Student: The target is holo-[acyl-carrier-protein] synthase from Actinomycetota.

Target sequence: MIGIGIDLVDVDRFRNSLLRTPKLKERLFCPEEQKYAELQSDPTERYAARFAAKEAVLKALGLGLGSISFHDIEVVHGVSGEPSLRLHHKAIEIASEAGVEKWLLTLTHTQRTAAAVAVAL

Starting minibinder: SNEFLRREFSPEDLKEFLELFASWGKYLGIFEDLREYKRKGIPLTLEELIDLIGKHYGDPEFVRELKEAMKDPEMRRRFEEVIDAFNQ

Structure prediction before any mutation:
């Protein structure tokens, strides 16, 4: 089965959400995602892009919020530096049951907007 | 579900968090257009994808910035991989 998800996230709103609700960082992002984002002096664009990617994955699967923990949808950067997806726990099973064998992920951002496109193959 | 977040956060903080998820209506619009490309067997171009994003997300400044980002060959290549996968 093939699915596609697209998501856009306002960077300033995301920054304000993380400032107001610090628990979001640990609940939404894996330790390695946080480590990667915190390499930047302003990590917000990297966090916003990872959040957009997780939403795009849900949309590609046709799933609502709460169907998969955002901690179980990890954005990784490989040896070549390209972003990719690593699924964990129930997310692996859900994607497999949907017939997903491979993911394509692309991320882009400006200072104002982060965008993600996820394709389930 | 949002029930977990309601227990952990104030109503104001929860509202702002949930607004980050408010894109679902815009997604449904762009998904319907993409479904028509697949149904008709019409190949999607990168320029058309950018135009669909602009149509449904409604920000001409973002569309201009996205087009400027496509001048980066690596960024364009990544988006074209998505386009190629969609067209298969």
């Amino acid at each position: 089965m093939i699915g596609i998800g697209i998501d856009l996230v306002d960077v300033d709103r995301f920054r304000n959400s993380l400032l107001r609700t610090p628990k979001l960082k640990e609940r939404l992002f894996c330790p390695e995602e946080q480590k990667y984002a915190e390499l930047q002096s302003d990590p917000t664009e990297r966090y916003a892009a990872r959040f957009a990617a997780k939403e795009a994955v849900l949309k590609a699967l046709g799933l609502g919020l709460g169907s998969i923990s955002f901690h179980d949808i990890e954005v990784v950067h490989g040896v070549s530096g390209e972003p990719s997806l690593r699924l964990h726990h129930k997310a692996i099973e859900i994607a497999s049951e949907a017939g997903v064998e491979k993911w394509l992920l692309t991320l882009t951002h400006t200072q104002r907007t982060a965008a993600a496109v996820a394709v389930a193959l | 579900s949002n029930e977990f977040l309601r227990r952990e956060f104030s109503p104001e903080d929860l509202k702002e968090f949930l607004e980050l998820f408010a894109s679902w209506g815009k997604y449904l619009g762009i998904f319907e257009d993409l479904r028509e490309y697949k149904r008709k067997g019409i190949p999607l171009t990168l320029e058309e994808l950018i135009d669909l994003i602009g149509k449904h997300y409604g920000d001409p400044e973002f569309v201009r910035e996205l087009k400027e980002a496509m001048k980066d060959p690596e960024m364009r290549r990544r988006f074209e991989e998505v386009i190629d996968a969609f067209n298969q």

Tutor: Every structure and binding effect here is computed rather than measured.

Student: Tell me if D13E compromises binding.

Tutor: It doesn't; it is predicted to strengthen it. On binder helix 2, D13 only grazes target T21. The longer glutamate rests against T21 and forms a salt bridge with target R27, so the extra reach may help in this setting. D13E is kept.

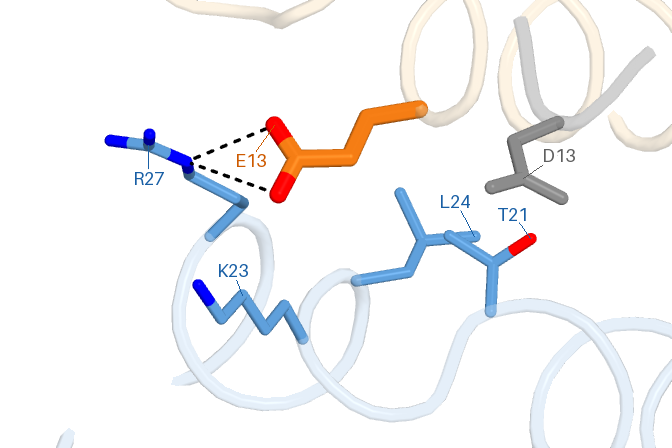
D13E beside target T21, K23, L24 and R27, with the old side chain gray, the new one orange and target residues blue. Only one of the repeated predictions is pictured each time, with dashes for its possible hydrogen bonds; a bond that most other predictions lack is treated as absent in the text.

Student: Would E12D+Y57F be considered an affinity-maturing pair?

Tutor: No, predicted affinity stays flat. Binder position 12 remains at the fringe, near target T21. On helix 4, removing the hydroxyl of Y57 costs a hydrogen bond to the backbone of target I6, while the ring still lies against target L8. Neither change is kept.

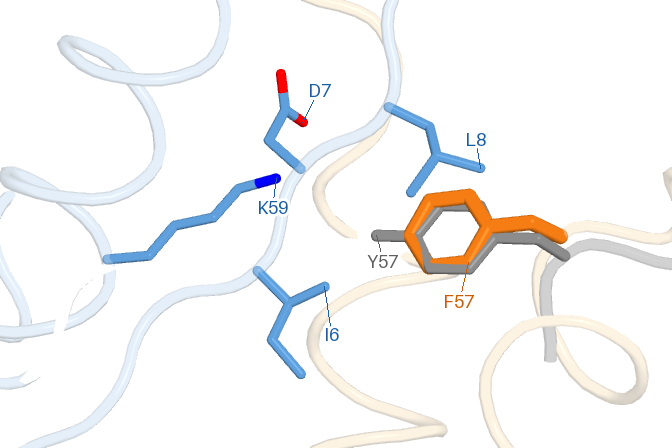
Y57F with target I6, D7, L8 and K59.

Student: Evaluate how W24Y compares with the best design so far.

Tutor: It probably matches it. On helix 3, W24 leans on target K59. Tyrosine also meets target E55 and L58 and hydrogen-bonds to the backbone of K59 and L63. However, binder Y27 loses two hydrogen bonds to the target backbone, so the effects may cancel. W24 stays.

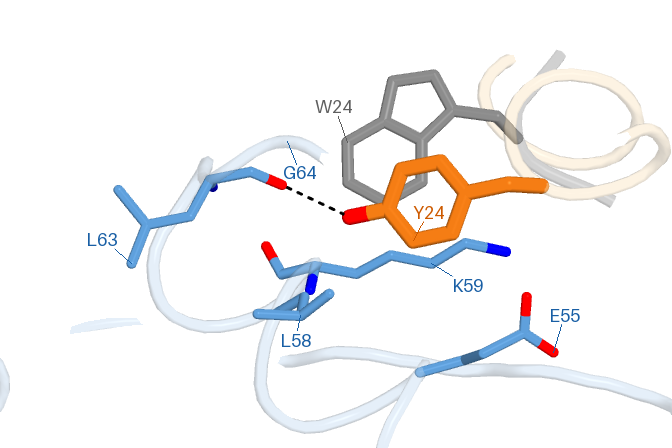
W24Y among target E55, L58, K59 and L63.

Student: Does the E61Y+F86Y variant lose or gain affinity?

Tutor: It loses predicted affinity and is set aside. On helix 5, E61Y gives up a salt bridge to target R112. On helix 6, F86Y moves from target M1 to I2, G3 and I4, while binder Y27 loses its bonds to the target backbone. Either change could be responsible.

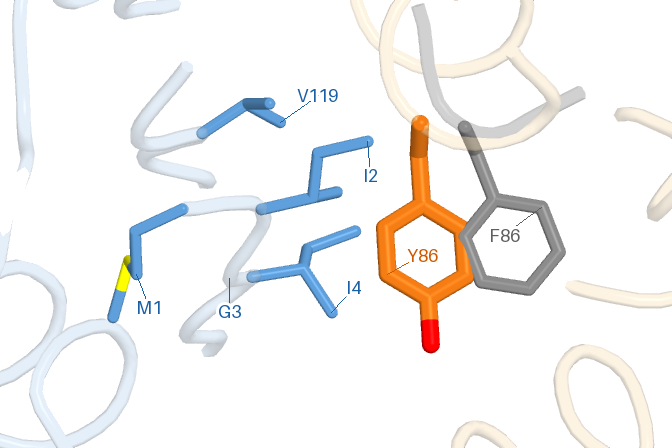
F86Y near target M1, I2, G3 and I4.

Student: Tell me if F79W compromises binding.

Tutor: No, modelled binding strengthens. F79, on helix 6, sits against target T106 and T108. Tryptophan hydrogen-bonds with these threonines and extends to target V117. A larger ring carrying an NH plausibly suits a strand surface that mixes hydroxyl and methyl groups. F79W is carried forward.

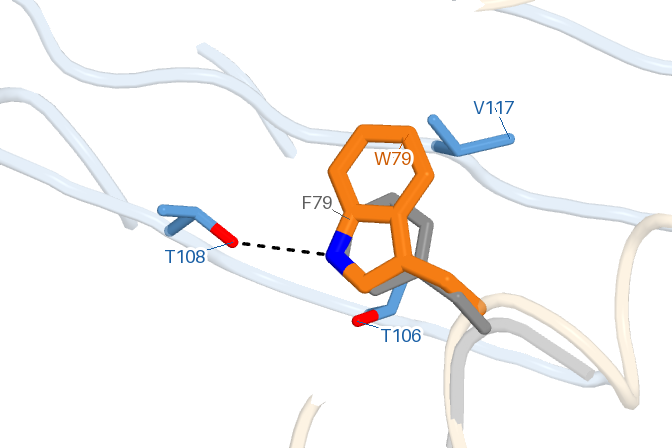
F79W with target T106, T108 and V117.

Student: Would F21A+F62A count as affinity-maturing?

Tutor: Yes, the pair is predicted to mature affinity, and both are kept. On helix 2, F21 contacts target F51, E55, L65 and F70, whereas alanine retains only L65. On helix 5, F62 contacts target L8, T110, T113 and A115, and alanine retains only T113. Those losses don't explain a gain. Smaller side chains may let helix 4 settle differently, since binder I53 now reaches target I6 and binder Y57 bonds to target D7 and L8, but neither alanine can be credited alone.

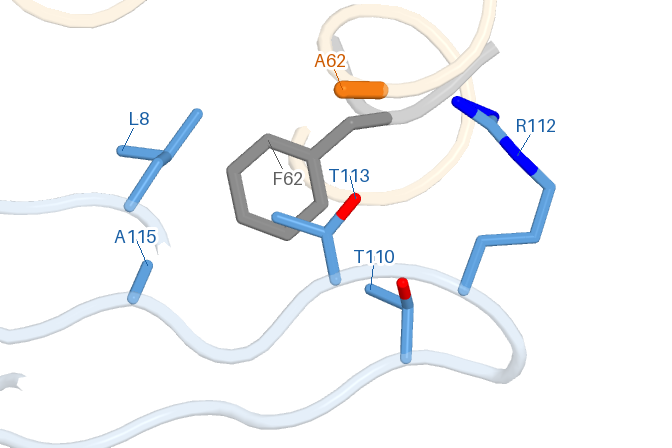
F62A beside target L8, T110, T113 and A115.

Student: How does E16I+A21R compare with the best design so far?

Tutor: It probably performs alike. On helix 2, E16I trades a hydrogen bond to target S17 and a salt bridge to target R20 for nonpolar contact, while A21R adds a salt bridge to target E55. One may offset the other, and neither is adopted.

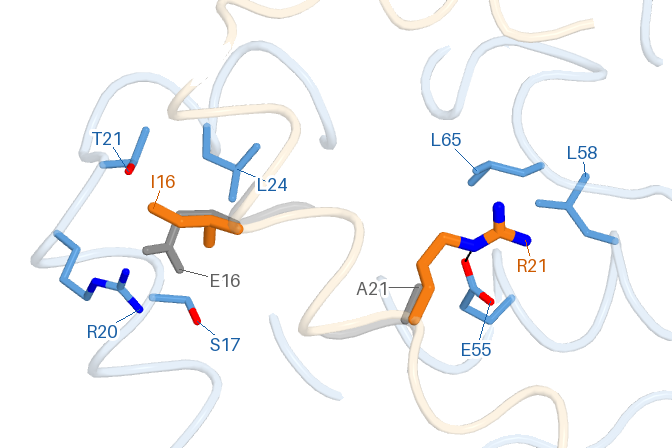
E16I+A21R with target S17, R20, T21, L24, E55 and L65.

Student: Does I30V lose or gain affinity?

Tutor: Neither, by the prediction. Both side chains on helix 3 only brush target I6, so one methyl group seems to matter little. Binder Y57 also loses its hydrogen bonds at no evident cost. I30 stays.

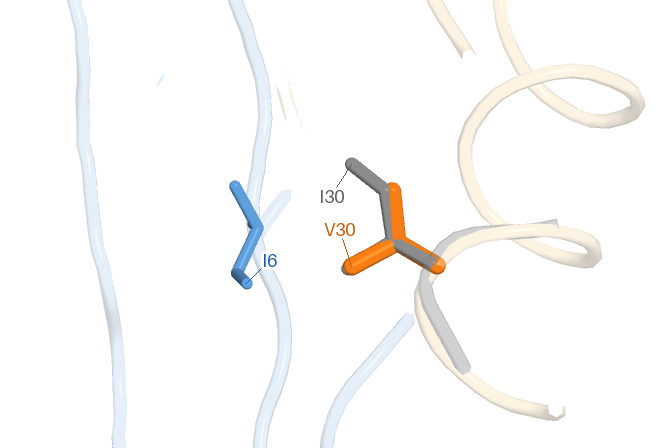
I30V next to target I6.

Student: Tell me if L18W+V82H compromises binding.

Tutor: Yes, predicted binding is compromised, so both are dropped. On helix 2, L18 skims target L65, and tryptophan finds no lasting contact. On helix 6, V82 fits against target T106, V117 and V119. Histidine adds hydrogen bonds along those strands, but binder S23 and Y27 each lose one. Its bulk may disturb how the binder sits, though L18W could also contribute.

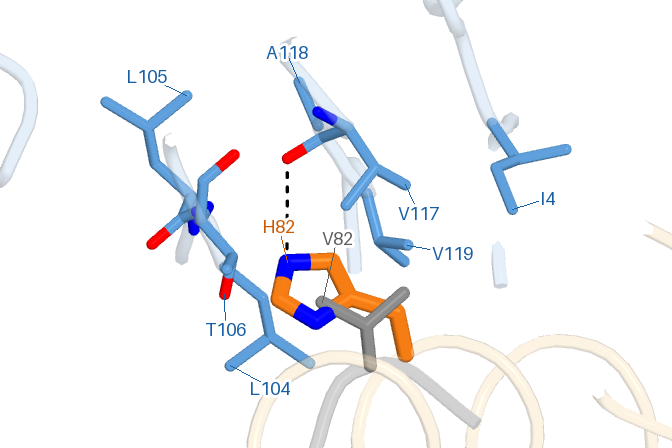
V82H against target L104, L105, T106, V117 and V119.

Student: Would S1D be an affinity-maturing change?

Tutor: No, computed affinity is level. The binder's first residue hovers by the target loop from L65 to S67. Aspartate settles against G66 there but gains no charged partner. S1 remains.

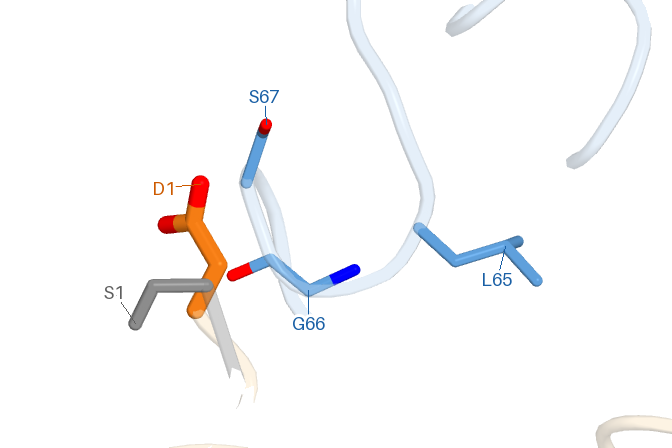
S1D by target L65, G66 and S67.

Student: Evaluate L34Q against the best design so far.

Tutor: It probably underperforms it by a wide margin. L34, on helix 3, lies against target I4. Glutamine holds that contact and adds a hydrogen bond to the I4 backbone, but binder Y27 loses its own bond to that backbone, and binder S23 loses its bond to target D7. A polar amide in a nonpolar spot may unsettle the placement of the helix. L34 is retained.

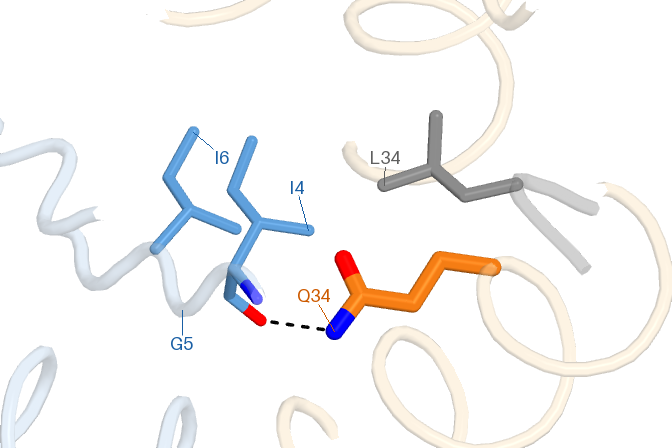
L34Q with target I4, G5 and I6.

Student: Does F4S+Y57E lose or gain affinity?

Tutor: Neither gain nor loss is predicted. On helix 1, F4S gives up most of its contact with target G66 and S69. Y57E loses the hydrogen bonds to target D7 and L8 and scarcely reaches L8. Neither ring appears essential, which also casts doubt on those bonds as the reason the alanine pair helps. The variant is not kept.

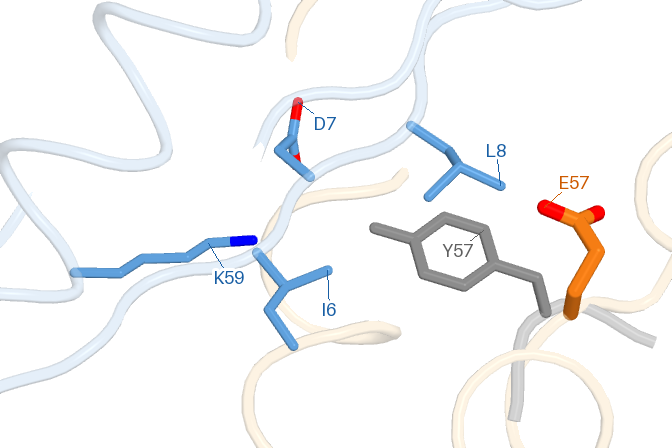
Y57E near target I6, D7, L8 and K59.

Student: Tell me if E12D alone compromises binding.

Tutor: No, binding is expected to be intact. E12, on helix 2, hardly reaches target T21, and the shorter aspartate makes no stable contact, so there seems little to lose. E12 stays.

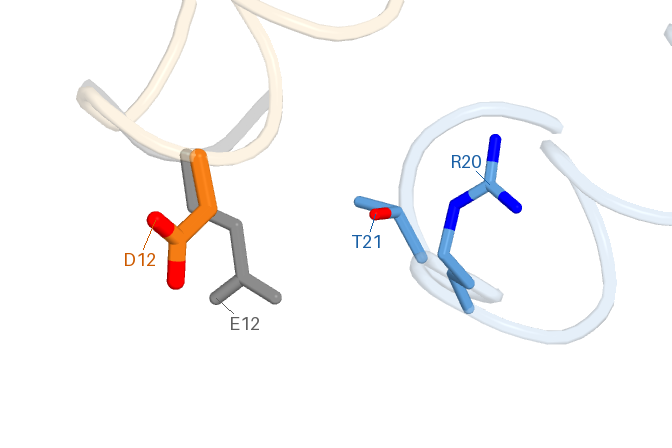
E12D beside target R20 and T21.

Student: Would L66R mature affinity?

Tutor: No, modelled affinity stays flat. L66, on helix 5, rests on target T108. Arginine hydrogen-bonds to target T108 and T113, but binder W79 loses its bond to T108 and its contact with target A115. The two binder side chains may compete for one patch. L66 remains.

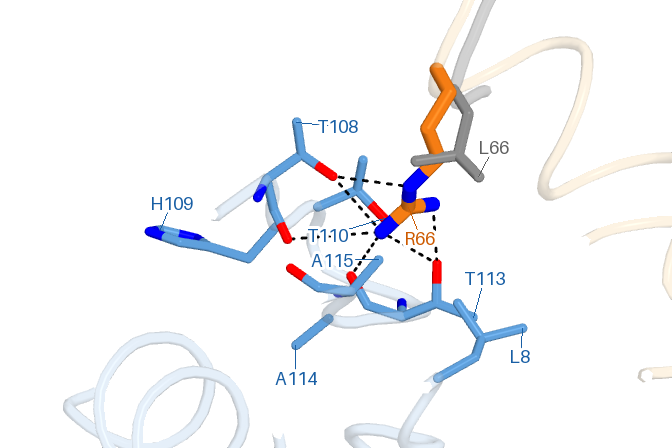
L66R among target T108, T110, T113 and A115.

Student: Evaluate F4E+E13D against the best design so far.

Tutor: It probably matches it. F4E loosens contact with the target loop around G66, and E13D removes the salt bridge to target R27, while binder E8 gains a hydrogen bond to target S69. The benefit of E13 may therefore depend on context, or be masked by the accompanying change. Neither change is kept.

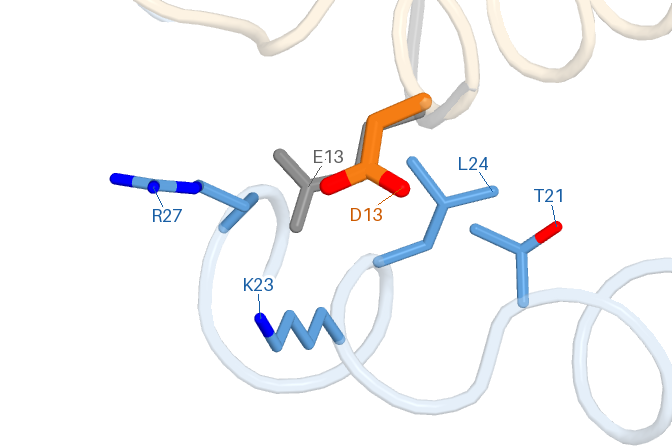
E13D with target T21, K23, L24 and R27.

Student: Does E61S lose or gain affinity?

Tutor: Predicted affinity holds steady. E61 touches target R112 and serine does not, and binder D59 loses its salt bridge to R112 as well. This suggests that the loop arginine is a minor anchor. E61 stays.

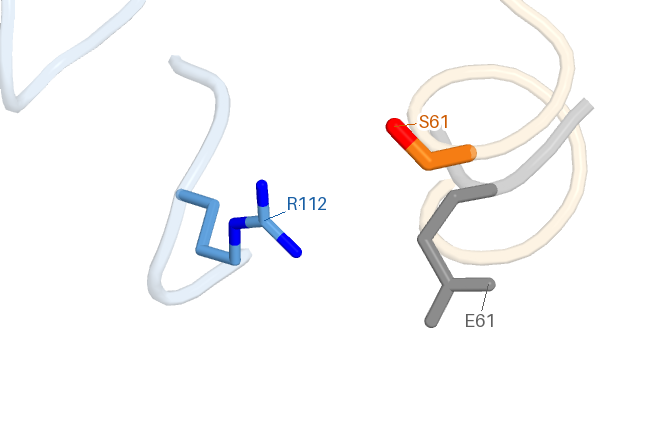
E61S near target R112.

Student: Tell me if F4Y+F31L compromises binding.

Tutor: It doesn't; computed binding is stronger, and both are kept. Y4 covers target G66 and S69 just as phenylalanine does. On helix 3, F31 has no persistent target contact, and leucine only just reaches target I4. The contacts don't explain the gain or show which change supplies it.

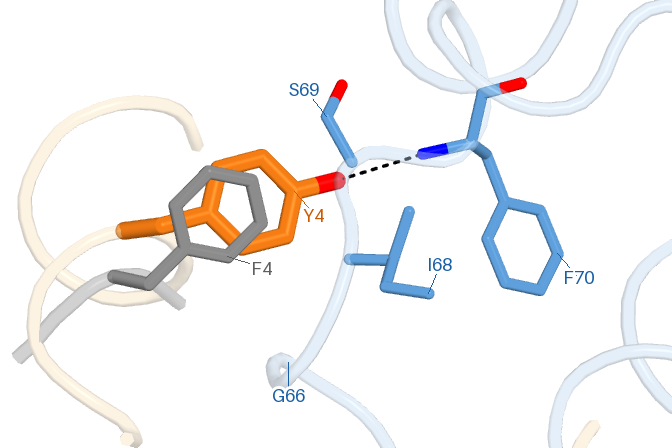
F4Y beside target G66, I68, S69 and F70.

Student: Would V82K be considered affinity-maturing?

Tutor: No, it erodes predicted affinity. Lysine keeps valine's contacts with target T106, V117 and V119, hydrogen-bonds to T106 and forms a salt bridge with the target's E82. Meanwhile binder W79 loses its bond to T106. As may be true of histidine, a larger polar side chain seems to cost more on this mostly nonpolar patch than its new bonds return. V82 is retained.

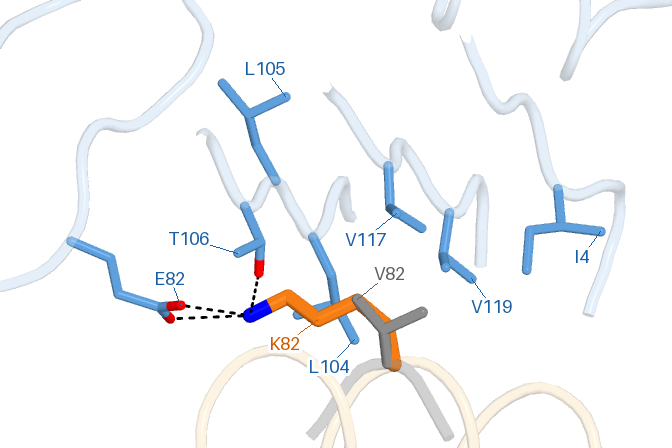
Binder V82K with target E82, L104, T106, V117 and V119.

Student: Which design is best overall?

Tutor: The one carrying F4Y+D13E+F21A+F31L+F62A+F79W. It is predicted to bind far better than the start, with a confidently modelled interface.

Its sequence: SNEYLRREFSPEELKEFLELAASWGKYLGILEDLREYKRKGIPLTLEELIDLIGKHYGDPEAVRELKEAMKDPEMRRRWEEVIDAFNQ

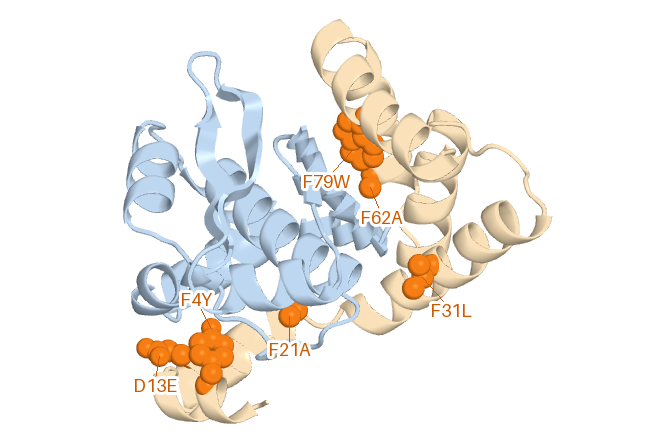
The final complex, with the target pale blue, the binder pale orange and side chains that differ from the start as orange spheres.

Student: What does this target want from a binder?

Tutor: On the target's strands, the predictions favor tryptophan at binder position 79 against target T106 and T108, a compact nonpolar valine at 82, and leucine at 34. Glutamate at 13 reaches target R27, though its benefit may depend on context. Alanines at 21 and 62 are favored as a pair, as are Y4 and L31.

In the modelled interface, binder F17 and L20 cover the nonpolar patch around target F51, and an aromatic ring at 24 lies on target K59. The hydroxyls of binder S23 and Y27 bond to target D7, K59 and the I4 backbone. Of these five positions only 24 is varied, so the importance of the others is inferred from structure. Binder positions 1, 12, 30, 57 and 66 tolerate the changes tried.

The predictions argue against glutamine at 34 above all, and against large polar side chains at 82. They also disfavor E61Y+F86Y together. Extra contacts alone are a poor guide, because a new hydrogen bond or salt bridge here often comes with the loss of another.